A tyrosine on a strand marks the binding site on this target, a DUF4468 domain-containing protein from the Bacteroidota/Chlorobiota group. The site also includes an acidic helix and a largely hydrophobic N-terminal helix.

Target sequence: MKVFISLIIVFAGFQLMAQEEQPIVPVDPETGLIKFREVVDEKGTQNELFNRCIYWVNDFYANPTRVTTIRDYNSGRIEGKHNISIYTYTNDSAKKQAGTVDYVFNIELKHDKYRYTITDLKIHTKTRTPAEKWLNKNDPDYSPHWDEYLQQIADFFAEWSSSLKTKMKPEVKKTKDDW

Starting minibinder, 70 residues: STPAEEARRLLRQVARDYQRLARRGIDLPSARKRVAIALRFLDLPKPSPDEVRSARRLLERAGEIIRKAA

Modelled complex:
């Protein structure tokens, strides 16, 4: 039993060590700040992509006019701010809110491509603590809950970017026969 | 058996299932990261009940990801 457990843990540990050298969330190596960024190829003019992106914003966020701070049709630029709730689970059926994380997103639309950038992640406190605090496993206050919070952030932006990519695809079947 | 022992048993099961997919060349970074975090909880000297629960939830989510990919 111990031999099988150790062998599985060593193999999983080797795979996890290769991933543990990479942070749970993407980090800009020049600044040390959390940064989600991707250039996405997608057919469309700048204006077509912008309009699809506005539809995505309106679908993804409950209050989209409060979320977006810039909607620049002419330059193909959308900027917004919102937040995520972060949880710790205290028993089988309960969770406790551990915090809220503010973030900024920018989406730049060009002919046949767009780029999203998510930055400026701040823990919602009086001092607006940078979420990068959670990256420091040597912090005297560190606990594995910080890794769990980062994983929740990564999960949220995986859903965020996936839903964006889905909505940015051209509409299919906009013929009268598809009604 | 204790909740920590149950969580460690789940960790072993999920790690085996992950390894089977990895040997087939299927990479599941989301599952791998969750297993790594759960291991950090369970490697604490005396993990609290909520720390054990956090590990178990991570392992259950990793197991779901693995099962969907299998």
């Amino acid at each position: 039993m111990k031999v099988f457990i150790s062998l599985i843990i060593v193999f999983a540990g080797f795979q996890l060590m290769a991933q543990e050298e990479q942070p749970i969330v993407p980090v800009d190596p020049e600044t040390g700040l959390i940064k989600f960024r991707e250039v996405v190829d997608e057919k469309g003019t700048q204006n077509e992509l912008f309009n699809r992106c506005i539809y995505w914003v309106n679908d993804f966020y409950a209050n989209p006019t409060r979320v977006t701070t810039i909607r620049d049709y002419n330059s193909g630029r959308i900027e917004g701010k919102h937040n995520i709730s972060i949880y710790t689970y205290t028993n089988d059926s309960a969770k406790k809110q551990a915090g809220t994380v503010d973030y900024v997103f920018n989406i730049e639309l060009k002919h046949d491509k767009y780029r999203y950038t998510i930055t400026d992640l701040k823990i919602h406190t009086k001092t607006r603590t940078p979420a990068e605090k959670w990256l420091n496993k040597n912090d005297p206050d560190y606990s594995p809950h910080w890794d769990e919070y980062l994983q929740q952030i990564a999960d949220f932006f995986a859903e965020w970017s996936s839903s964006l990519k889905t909505k940015m695809k051209p509409e299919v079947k906009k013929t009268k026969d598809d009604w | 058996s204790t909740p920590a022992e149950e969580a460690r048993r789940l960790l072993r099961q999920v790690a085996r299932d992950y390894q089977r997919l990895a040997r087939r060349g299927i990479d599941l970074p989301s599952a791998r990261k969750r297993v790594a975090i759960a291991l950090r909880f369970l490697d604490l000297p005396k993990p609290s009940p909520d720390e054990v629960r956090s590990a178990r939830r991570l392992l259950e989510r990793a197991g779901e990801i693995i099962r969907k990919a299998a």

All structures and binding outcomes here are computed predictions, untested by experiment. Each variant makes one edit to the incumbent, the best binder so far.

## Position 36

Problem. A36, on binder helix 2, has no steady target contact. Is A to E at position 36 an improvement?

Solution. No, it is predicted to be on par. The glutamate rests against target F14, but the starting design remains the incumbent.

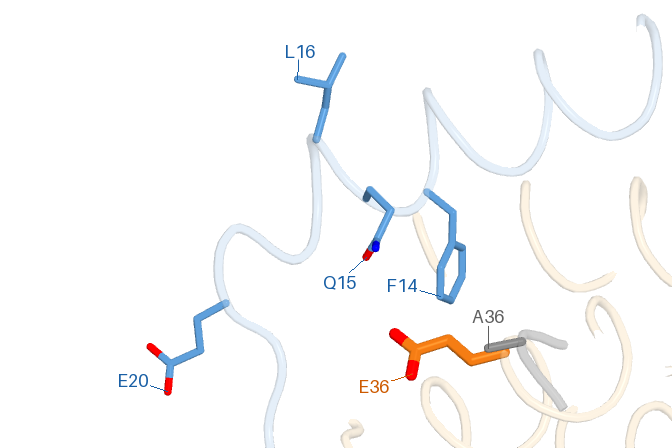
A to E at position 36, with the old side chain gray, the new one orange, and target F14, Q15, L16 and E20 blue. Each close-up shows one of several predicted models, with close polar atoms joined by dashes; the text follows the consensus of the predictions, so the two can differ.

## Position 51

Problem. E51, on helix 3, grazes target H145. Identify the impact of E to R at position 51.

Solution. Predicted binding strength falls sharply, and the variant cannot be placed reliably on the target. Charge reversal may matter, but the faint original contact does not explain the loss.

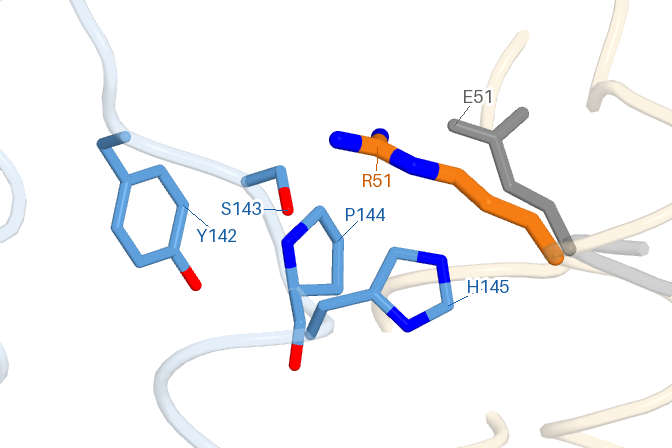
E to R at position 51, laid onto the incumbent's pose beside target Y142, P144 and H145.

## Position 57

Problem. R57, on helix 3, lies against the strand tyrosine, target Y89. Can R to H at position 57 be made without losing binding?

Solution. Yes, binding is predicted to improve greatly, and this variant becomes the incumbent. Histidine keeps the same partner, and its compact ring may fit the tyrosine better than a long, flexible arginine.

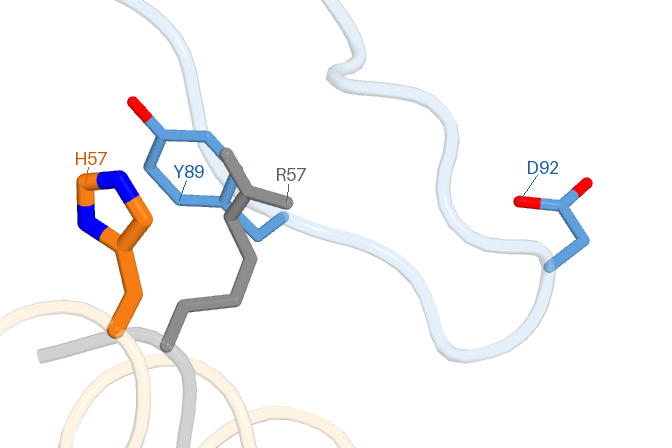
R to H at position 57, with target Y89 and D92.

## Position 40

Problem. R40, on helix 2, forms salt bridges with target E21 and D147, touches P144 and lies near the like-charged K137. Is R to H at position 40 an improvement?

Solution. No, it is a large predicted step backward. Histidine meets target Y142 and P144, but both salt bridges vanish, as does binder K33's hydrogen bond to the target P23 backbone. New contacts elsewhere with target F14 and M17 apparently cannot replace the charge pairing.

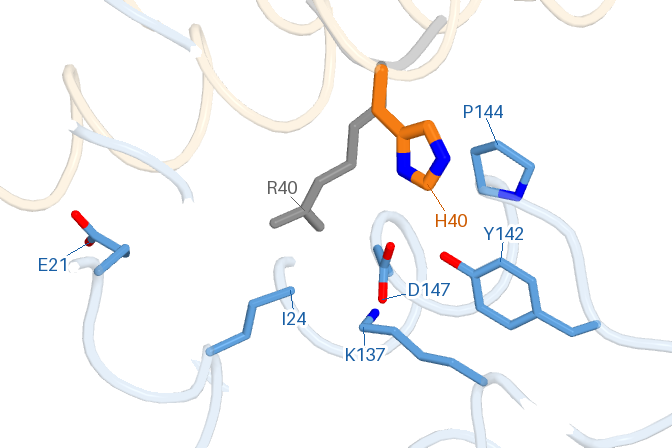
R to H at position 40, with target E21, Y142, P144 and D147.

## Position 57 again

Problem. H57 rests on target Y89. Identify the impact of H to F at position 57.

Solution. Predicted binding strength decreases. Phenylalanine touches target Y89, T90 and N91, but the pose moves, and binder K33 and S54 lose hydrogen bonds to target P23 and E148. Since histidine beats both alternatives, the position probably suits a small, polar ring.

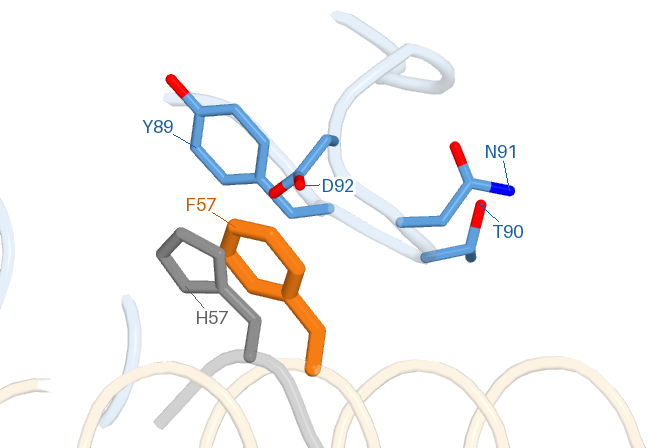
H to F at position 57, with target Y89, T90 and N91.

## Position 37

Problem. I37, on helix 2, nestles among target I24, D147 and Q151. Is binding safe with I to L at position 37?

Solution. No, predicted binding drops steeply, and no dependable pose emerges. Leucine is the same size but branches farther from the backbone, which suggests that shape matters here beyond hydrophobicity.

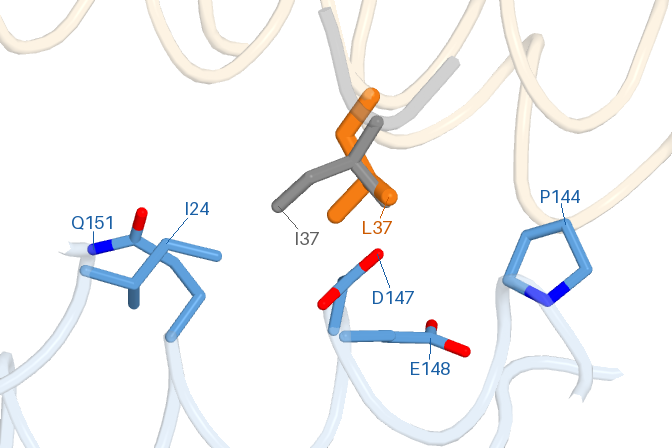
I to L at position 37, with target I24, D147 and Q151.

## Position 34

Problem. R34, on helix 2, contacts target Q151 and forms a salt bridge with D155. Does R to S at position 34 improve on the incumbent?

Solution. No, it is a predicted step backward. Short, neutral serine only brushes Q151 and loses the bridge. Binder R61 pairs with D155 instead, apparently without making up the loss.

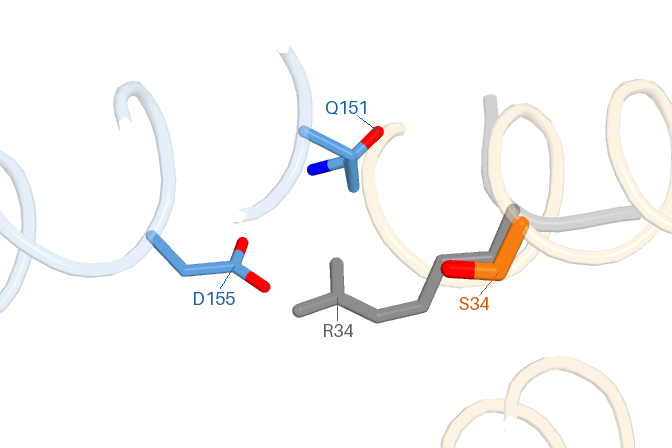
R to S at position 34, with target Q151 and D155.

## Position 19

Problem. Q19, on helix 1, leans on target M17. Identify the impact of Q to R at position 19.

Solution. Predicted binding strength is essentially unaffected, so the incumbent stays. Arginine only skims M17, and binder K33 loses contact with target I24, suggesting that neither contact is critical.

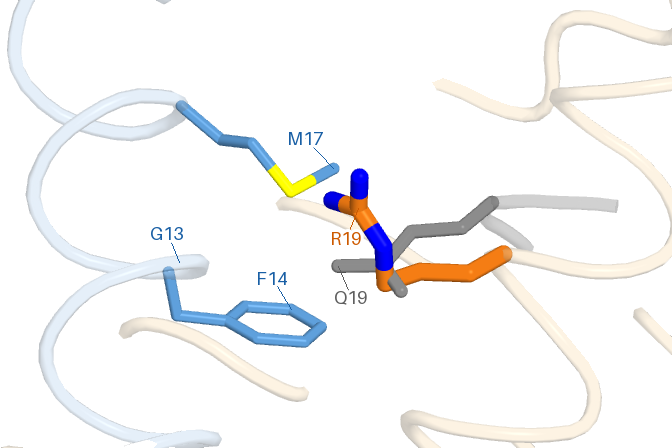
Q to R at position 19, with target G13, F14 and M17.

## Position 23

Problem. R23, on helix 1, just reaches target M17. Can R to E at position 23 be made without losing binding?

Solution. Yes, binding is expected to hold steady, though the edit is not kept. Glutamate finds no lasting partner. The pose shifts, and binder S54 gains a hydrogen bond to target T88, perhaps offsetting the one binder K33 loses to target P23.

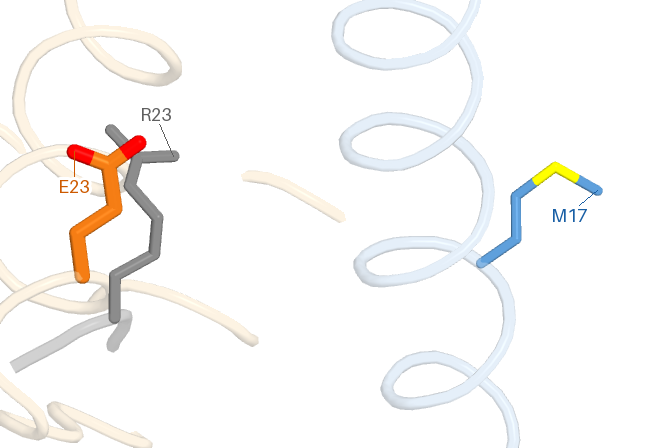
R to E at position 23, with target M17.

## Position 53

Problem. R53, on helix 3, lies along target Y89, T90 and N91 and hydrogen-bonds to the T90 backbone. Is R to A at position 53 an improvement?

Solution. Yes, it is a predicted improvement and the new incumbent. Alanine still touches Y89 and T90. The binder resettles: its P49 meets target N91, its D50 hydrogen-bonds to that residue's backbone, and its S54 bonds to target T88. Binder R32 and K33 let go of target F14 and I24. Removing bulk plausibly lets helix 3 fit the strand better.

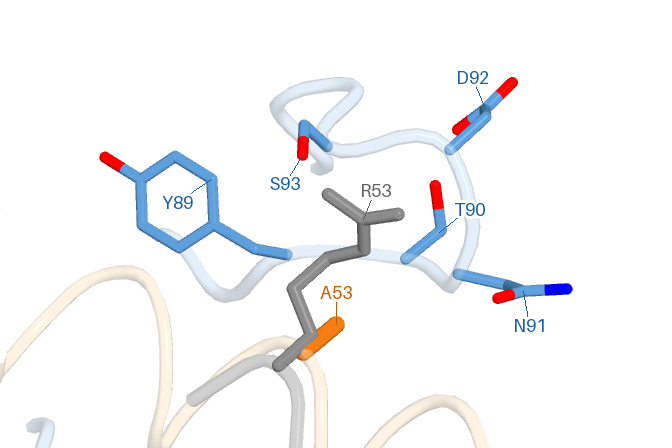
R to A at position 53, with target Y89, T90 and N91.

## Position 42

Problem. L42, on helix 2, has no consistent target contact. Identify the impact of L to Q at position 42.

Solution. Predicted binding strength decreases. Glutamine also has no target partner, and binder D50 loses its bond to target N91. The leucine may support the binder's own fold.

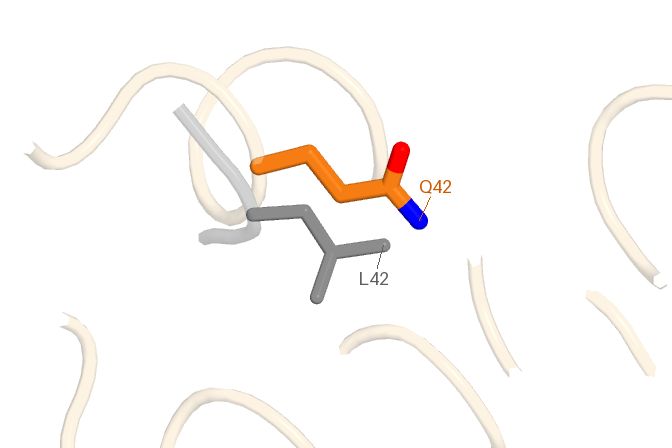
L to Q at position 42, with no target residue near enough to draw.

## Position 34 again

Problem. In the current incumbent, R34's only contact is its salt bridge with target D155. Is binding safe with R to K at position 34?

Solution. Yes, binding is expected to improve, and this variant becomes the incumbent. Lysine keeps the bridge and also rests against target Q151. Taken with the serine variant, this suggests that positive charge matters and that the slimmer lysine fits better.

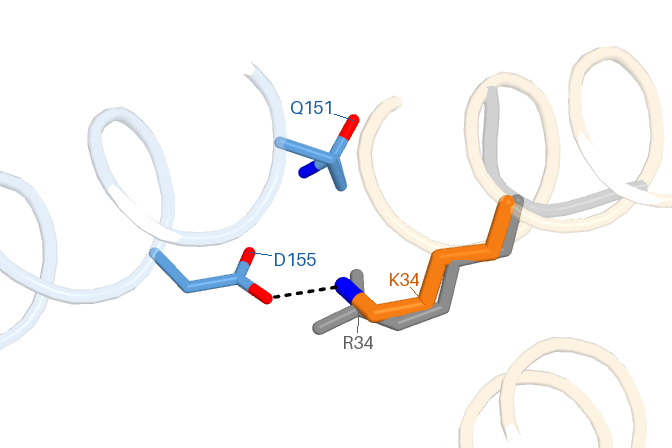
R to K at position 34, with target Q151 and D155.

## Position 56

Problem. R56, on helix 3, hydrogen-bonds to target S93. Does R to E at position 56 improve on the incumbent?

Solution. No, the prediction is on par, and the incumbent stays. Glutamate makes no steady target contact, so the bond probably contributes little.

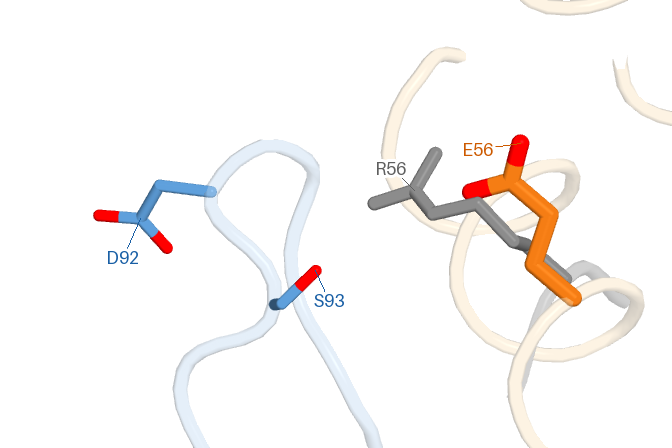
R to E at position 56, with target D92 and S93.

## Position 22

Problem. A22, on helix 1, has no regular partner on the target. Identify the impact of A to S at position 22.

Solution. Computed binding strength is about the same, and alanine stays. Serine has no partner either, which likely explains the tolerance.

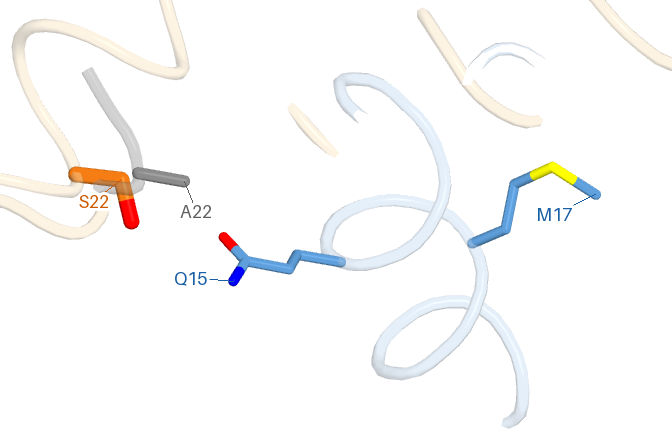
A to S at position 22, with target Q15 and M17.

## Position 12

Problem. R12, on helix 1, brushes target L7. Can R to F at position 12 be made without losing binding?

Solution. Yes, predicted binding holds steady, leaving the incumbent in place. The pose shifts and binder R32 meets target Q19. Phenylalanine only grazes target I9, probably burying too little surface to help.

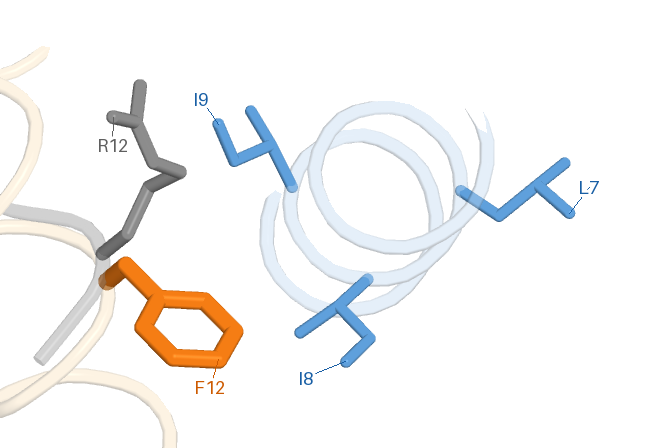
R to F at position 12, with target L7, I8 and I9.

## Position 33

Problem. K33, on helix 2, sits against target I24. Is K to I at position 33 an improvement?

Solution. No, it is predicted to be on par and is not kept. Isoleucine retains the contact, perhaps doing the job of lysine's hydrocarbon stem. Target Q151 gains a hydrogen bond from binder K34 and a contact with binder L58, without evident benefit.

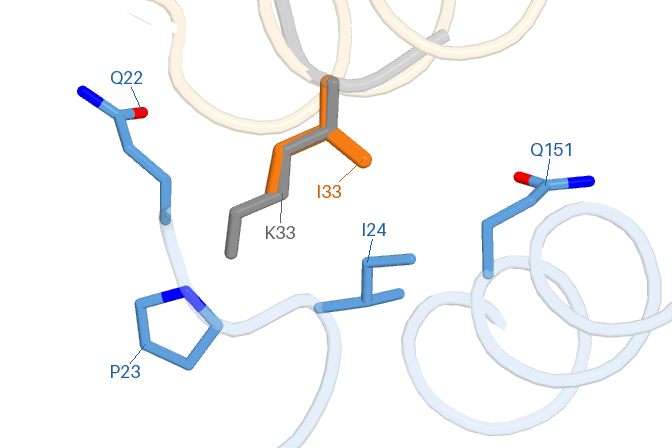
K to I at position 33, with target P23, I24 and Q151.

## What the predictions favor

The best design carries R to H at position 57, R to A at position 53 and R to K at position 34. Its predicted binding is far better than the start's, and its interface is modelled with confidence.

Final sequence: STPAEEARRLLRQVARDYQRLARRGIDLPSARKKVAIALRFLDLPKPSPDEVASARHLLERAGEIIRKAA

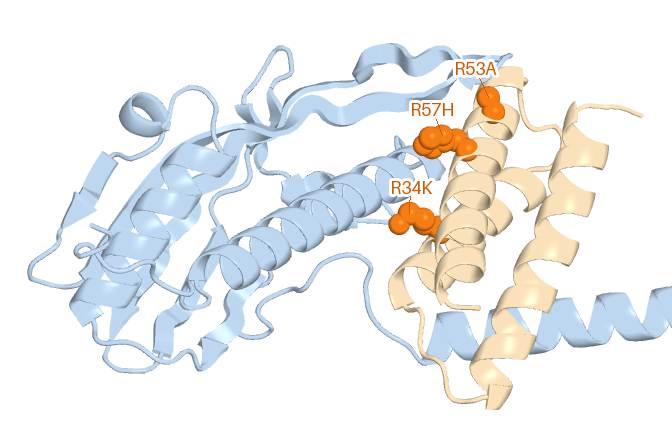
The final complex, with the target pale blue, the binder pale orange and the side chains that differ from the start as orange spheres.

On binder helix 2, the predictions favor isoleucine at 37, fitted among target I24, D147 and Q151, between two positive charges: lysine at 34 for target D155 and arginine at 40 for target D147. Binder V35, L39 and F41 add hydrophobic contacts, though no variant tests them.

On helix 3, they favor compact residues facing the strand. Histidine at 57 touches target Y89 and, in the final model, hydrogen-bonds to it, while alanine at 53 sits against target Y89 and T90.

The predictions argue against leucine at 37, giving up the salt bridges at 34 or 40, and phenylalanine at 57. They also favor keeping binder E51 and L42, despite their scant target contact. The edits tried on helix 1 and at positions 33, 36 and 56 make little predicted difference.